Editing a minibinder against the PH domain of zebrafish DOCK11

The target was the pleckstrin homology (PH) domain of dedicator of cytokinesis protein 11 (DOCK11) from the zebrafish, Danio rerio. The site combined a strand surface rich in lysine and arginine with neighboring loops bearing polar, hydrophobic and basic side chains.

Target sequence: GVMKQGWLQKANINSSLSVSMKVFKRRYFYLSQLPDGSYILNSYKDEKNYKESKGSIYLDSCIDVVPCPKMRRNGFELKMQERYSHYLAADSEAEMEDWVNTIKQALL

The binder was a miniprotein of 77 residues with three helices.

Starting sequence: QRRRRNLSKKQREELMDEIHAEINKMVLSYHRKQFEKARGEGAPYTEDEFDNFDDNYDDRGAEELEAEIKAYIAAAQ

Co-folded model of the target and the binder:
């Protein structure tokens, strides 16, 4: 089932360049638990367009989630076992904290 | 030379938002030029097609773009 959903801005992942050069795009995210008990964060262009998933982040590969205000206002980082982090930003500090806390619960 | 040193917290946040918005425009403009080169000059496309290209674009080696962004940041602060 869906644990949390909402709009976030997400940086493109496909670059070794500094985060200041990354484009942030507004995407609608769903945090859901899969049948095997693991968690997935799926992104879409909006909350109504299920046909065109923009990407999936499998949280079983996620090491940590941390606030990242120096990167962007209301920003947070998903640290992955891979080299590249995912960088996101919420619309408010309260929403950022709720995303971080919810994802931390999923990582336990 | 030391510009905007006396900005309030709110004013600094607004300035940083403006800087980030301009950087997004600069990067997207660069990526769009690369997309158009790859498709061929004058080939039509949709914004969805560009968005998908941009999501996956690897901008390693974009030294000219990086230099432009750094110059902009220095001038804007």

In the starting model, the binder's first helix lay against target residues Val23, Phe24, Arg72 and Arg73. Its second helix faced Asn12, Lys25, Arg27, Lys45 and Lys54, the following loop met Ser15, Ser16 and Leu17, and its third helix reached Met21.

All structures and effects described here were computed, and none was confirmed by experiment. Each variant carried one edit to the binder and was compared with the parent sequence, meaning the best design up to that point.

D17N, in the first helix, gave a large predicted loss. Binder Asp17 had formed a salt bridge with Arg73 in a target loop, and with asparagine the complex could no longer be modelled with confidence. Asparagine is nearly the same size as aspartate but neutral, which suggested that the charge helped anchor this helix.

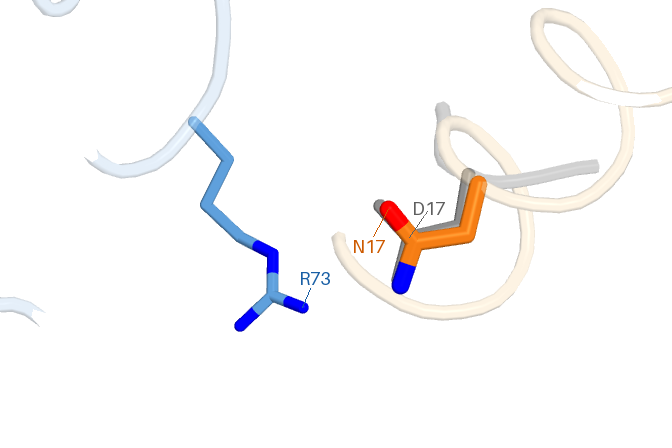
The D17N edit is shown with target Arg73, with the old side chain in gray, the new one in orange and the target residue in blue. Each close-up shows one of several predicted models, with close polar atoms joined by dashes; some don't hold up in repeat predictions, and the text doesn't count them.

With E66Q, in the third helix, computed binding went down. Binder Glu66 had rested against target Met21, whereas the glutamine touched Leu17 instead. A hydrogen bond from the backbone of binder Asp51 to target Lys25 also disappeared. The glutamate had no salt bridge, but its charge may still have been useful near such a basic site.

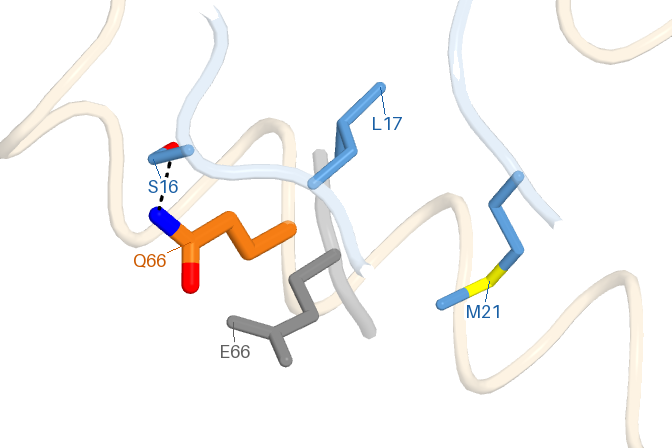
The E66Q edit is shown with target Ser16, Leu17 and Met21.

The D55E variant was predicted to bind more weakly. From the second helix, binder Asp55 had formed salt bridges with Lys25, Arg27 and Lys54 on the target's strands. Glutamate kept only the one to Arg27, and the backbone bond from binder Asp51 to Lys25 was lost. The charge was the same, so the extra methylene probably carried the carboxylate away from the spot where these basic groups could share it.

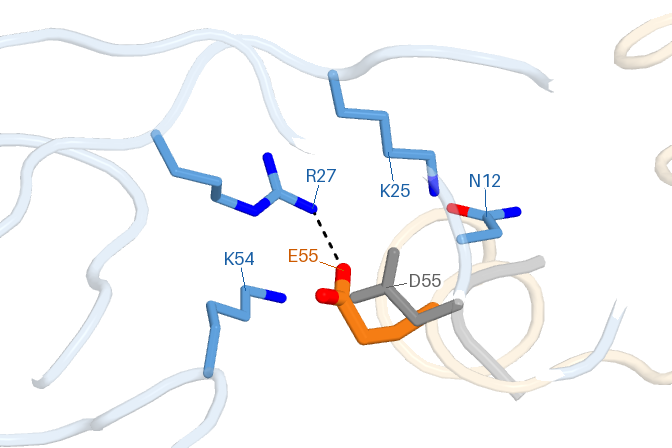
The D55E edit is shown with target Asn12, Lys25, Arg27 and Lys54.

Predicted binding was reduced by E66W. Like glutamine, tryptophan at this binder position exchanged the contact with target Met21 for one with Leu17. A large aromatic ring might seem well suited to these hydrophobic loop residues, but it apparently did not make up for what the glutamate had supplied.

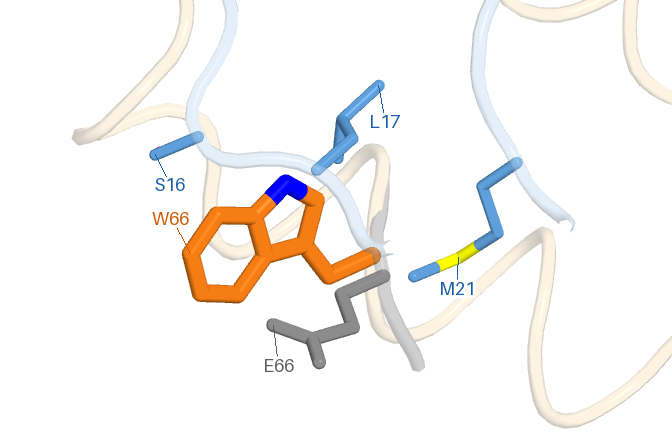
The E66W edit is shown with target Ser16, Leu17 and Met21.

V27I, in the first helix, produced a predicted loss. Binder Val27 had sat against target Val23, and the larger isoleucine kept that contact while also reaching Leu17. However, the backbone bond from binder Asp51 to target Lys25 was again absent. The added bulk may have shifted how the binder sat, so that a local addition came at a cost elsewhere.

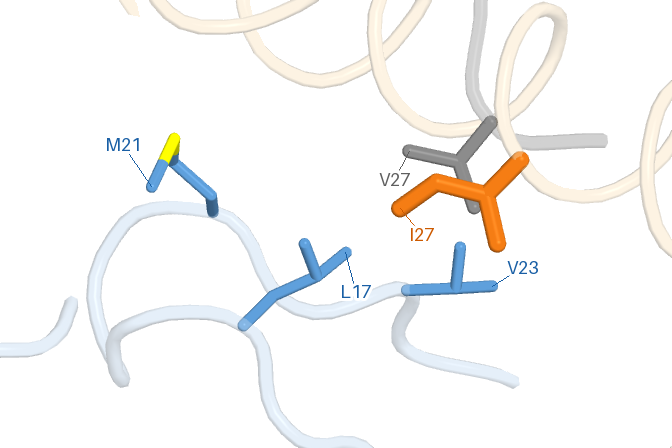
The V27I edit is shown with target Leu17, Met21 and Val23.

Computed binding fell with H20D. Binder His20, in the first helix, had lain against target Arg72, and aspartate stayed in contact while adding a salt bridge. The contacts alone did not explain the loss. One possibility was that the flat histidine ring made a better surface for the arginine than a small carboxylate, which is costly to strip of water.

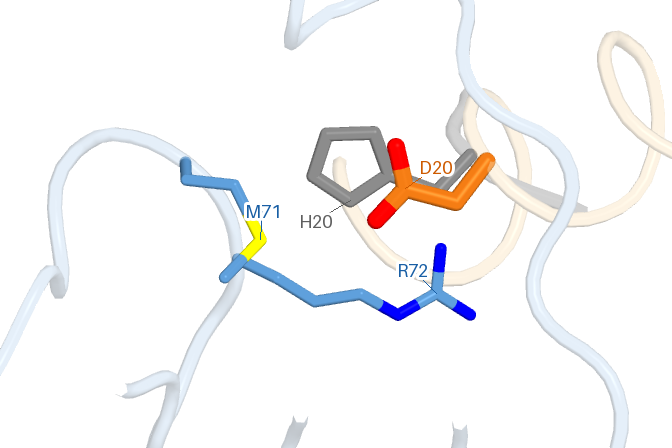
The H20D edit is shown with target Met71 and Arg72.

The R60V variant was predicted to bind more tightly. Binder Arg60, in the loop between the second and third helices, had leaned on target Ser16. With valine, the backbone at this position formed a hydrogen bond to Ser16, and binder Asn56 gained one to target Asn14. Removing a long, positively charged side chain near a basic target may have let the two loops settle together. R60V was carried into the parent sequence.

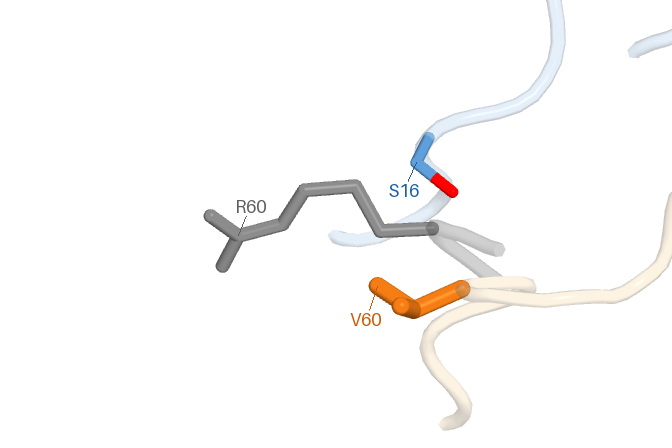
The R60V edit is shown with target Ser16.

E66L sharply reduced predicted binding. In the updated parent, binder Glu66 touched both Leu17 and Met21 of the target, while leucine reached only Met21. The binder loop also rearranged: Asp59 gained a hydrogen bond to the backbone of target Ser16 and Val60 came against that serine, but Asn56 lost its bond to target Asn14. Glutamine, tryptophan and leucine had all removed the negative charge, making it a plausible common cause of their losses, although no salt bridge showed this directly.

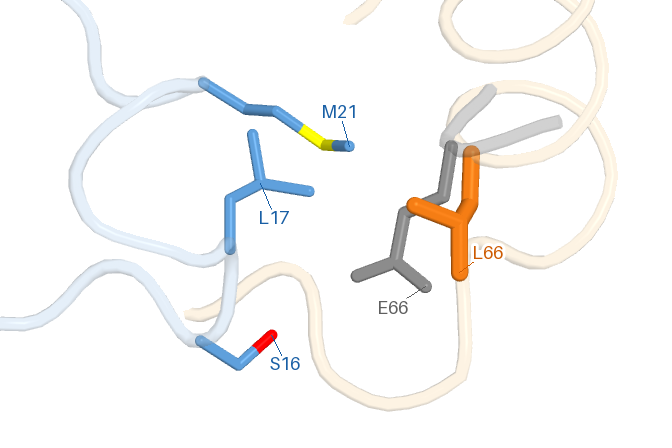
The E66L edit is shown with target Ser16, Leu17 and Met21.

For V60P, computed binding went down. The backbone hydrogen bond from binder Val60 to target Ser16 vanished, and proline made no lasting contact. Neighboring Asp59 also lost its hydrogen bond to target Ser15 and its contact with Leu17. Proline lacks an amide hydrogen and restricts the backbone, so it probably disturbed the loop shape that valine had allowed.

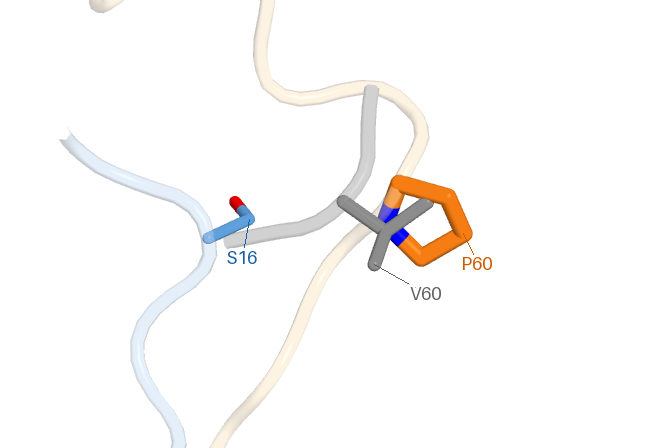
The V60P edit is shown with target Ser16.

L28T left predicted binding essentially unchanged. Binder Leu28, in the first helix, had rested on target Val23, which the smaller threonine only grazed. Meanwhile, binder Asp54 lost a hydrogen bond to target Asn12, and the backbone of Asp55 gained one. Either the leucine contact contributed little or the rearrangement offset its weakening. The parent sequence kept leucine.

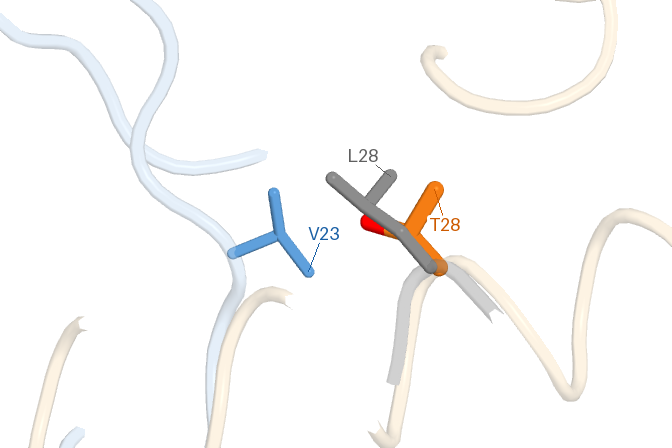
The L28T edit is shown with target Val23.

L28W caused a large predicted loss. Where binder Leu28 had met target Val23, tryptophan left the model without a reliable placement for the binder, so no new contacts could be assigned. Since a smaller residue had been tolerated, the likeliest reading was that a bulky, rigid ring did not fit here.

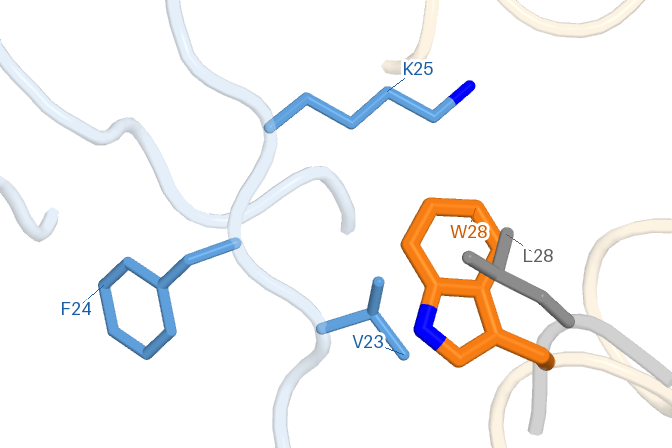
The L28W edit is shown with target Val23, Phe24 and Lys25.

With K70H, in the third helix, predicted binding stayed about the same. Histidine lay against target Met21 just as binder Lys70 had, and binder His20 gained a hydrogen bond to target Arg72. Both a lysine's hydrocarbon stem and a histidine ring can cover a methionine, which may explain the tolerance. The edit was not kept.

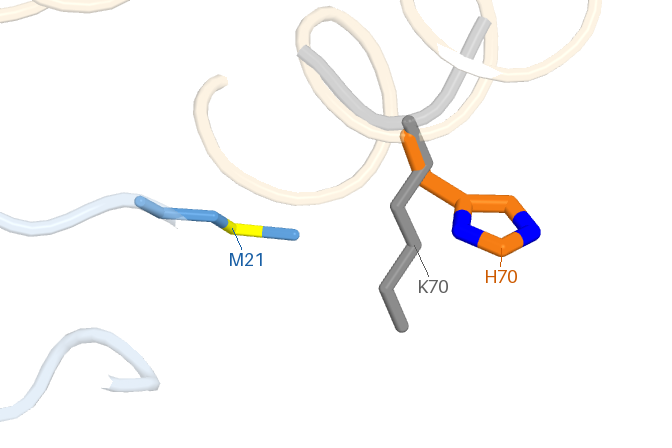
The K70H edit is shown with target Met21.

M16D, in the first helix, improved predicted binding. Neither the binder's methionine nor the aspartate replacing it made a persistent contact with the target, so the contacts offered no explanation. Added negative charge may have attracted the basic site from a distance, or the edit may have subtly altered the binder's own structure. M16D joined R60V in the parent sequence.

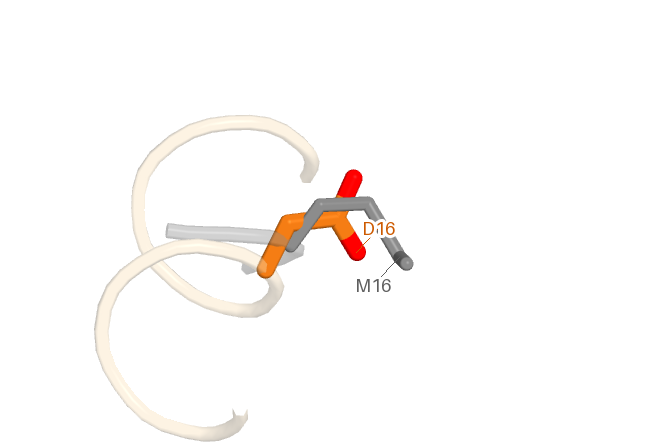
The M16D edit is shown with no target residue close enough to be drawn.

The L28H variant was predicted to bind far more weakly. The contact between binder Leu28 and target Val23 was lost, and histidine found no stable partner. Thinning that contact with threonine had cost little, so its loss was probably not the whole cause. Histidine and tryptophan both have rigid aromatic rings, a shape that seemed poorly suited to this position.

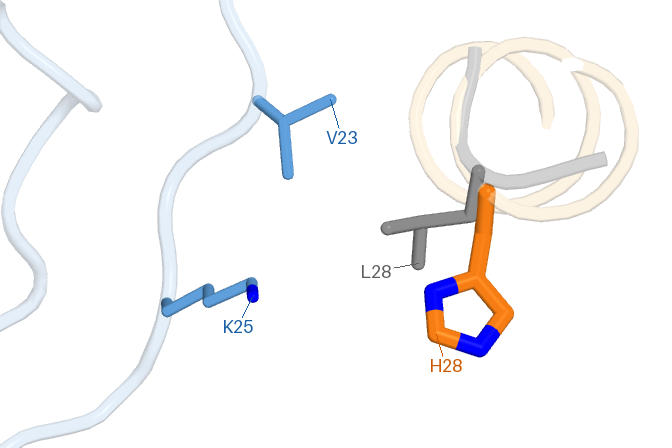
The L28H edit is shown with target Val23 and Lys25.

D54S, in the second helix, brought a predicted gain. Binder Asp54 had lain against target Lys25 and formed a salt bridge with it. Serine replaced these interactions with a hydrogen bond to the same lysine and kept the backbone bond to target Asn12. Binder Asp51 and Asp55 already paired with Lys25, so a small neutral group may have eased repulsion among the acids while still engaging the lysine. D54S was added to the parent sequence.

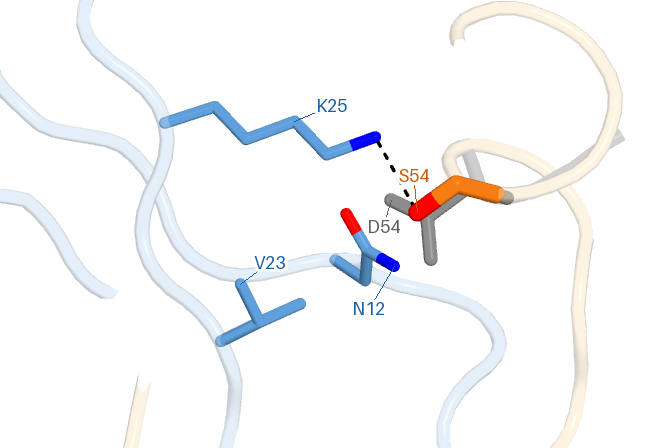
The D54S edit is shown with target Asn12, Val23 and Lys25.

Predicted binding was reduced with H20N. Asparagine still touched target Arg72, as binder His20 had, but the backbone of binder Asp58 lost its hydrogen bonds to target Ser16. A charged and a neutral replacement of similar size had now both fallen short, supporting the inference that the histidine's ring or greater reach helped position the binder.

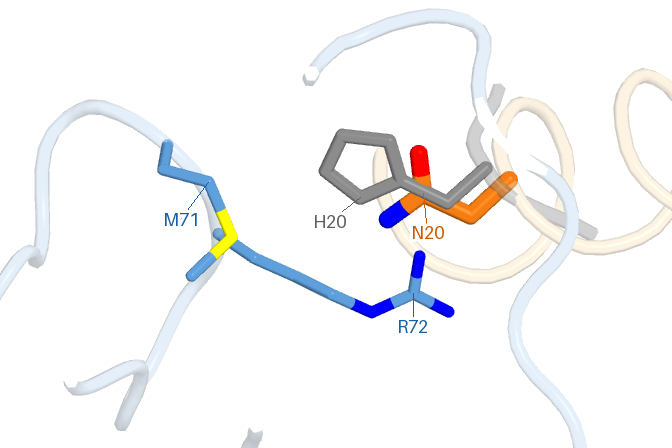
The H20N edit is shown with target Met71 and Arg72.

N52K, in the second helix, made no appreciable difference to computed binding. Binder Asn52 had formed a hydrogen bond with target Lys54, while the new lysine had no consistent partner. Binder Val27 also lost a contact it had by then acquired with target Leu17, and the backbone bond from Asp51 to target Lys25 disappeared. The contacts did not explain why these losses cost so little, and they cautioned against blaming earlier outcomes on the Asp51 bond alone. Asparagine was retained.

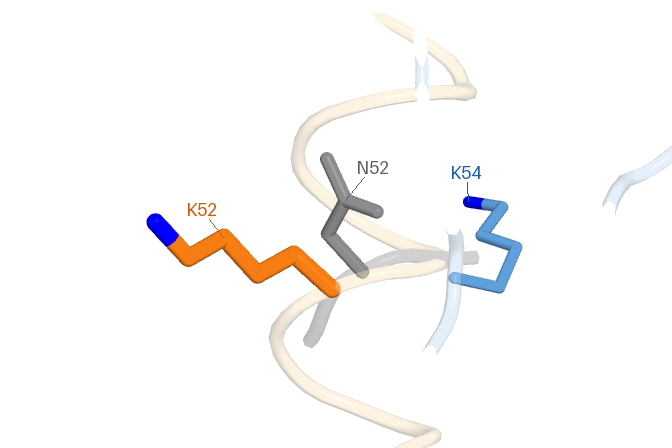
The N52K edit is shown with target Lys54.

The best design overall combined M16D, D54S and R60V. It was predicted to bind far more tightly than the starting design, and its interface was modelled with confidence.

Final sequence: QRRRRNLSKKQREELDDEIHAEINKMVLSYHRKQFEKARGEGAPYTEDEFDNFSDNYDDVGAEELEAEIKAYIAAAQ

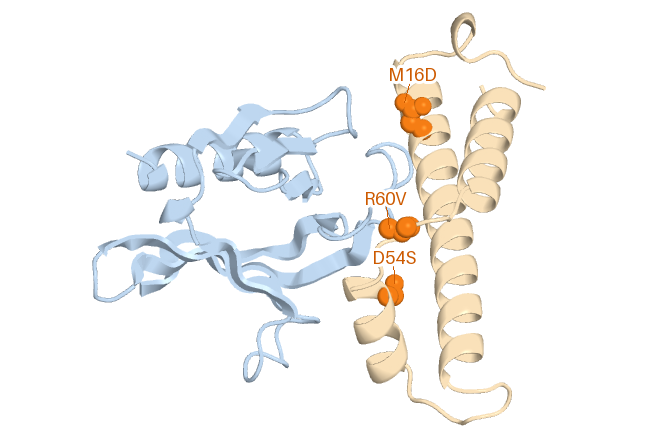
The whole final complex is shown with the target in pale blue, the binder in pale orange and the side chains that differ from the start as orange spheres.

Against this target, the predictions favored precisely placed negative charge. Binder Asp17 paired with target Arg73, and the short side chain of Asp55 reached Lys25, Arg27 and Lys54. Binder Asp51 shared that basic cluster and Asp48 met target Lys45, although neither was edited. Aspartate was also preferred to methionine at position 16, despite making no steady contact. Acids were not favored everywhere, however: serine did better at position 54 beside target Lys25, and histidine did better at position 20 beside Arg72.

Around the target's Leu17, Met21 and Val23, the predictions favored valine at binder position 27, leucine or threonine at 28, glutamate at 66, and lysine or histidine at 70. In the binder loop, they favored valine at 60, with Asp58 and Asp59 hydrogen bonding to the target's loop serines in the final model. The changes to avoid, by these predictions, were neutralizing Asp17 or Glu66, lengthening Asp55, enlarging Val27, shrinking His20, and placing an aromatic ring at 28 or proline at 60.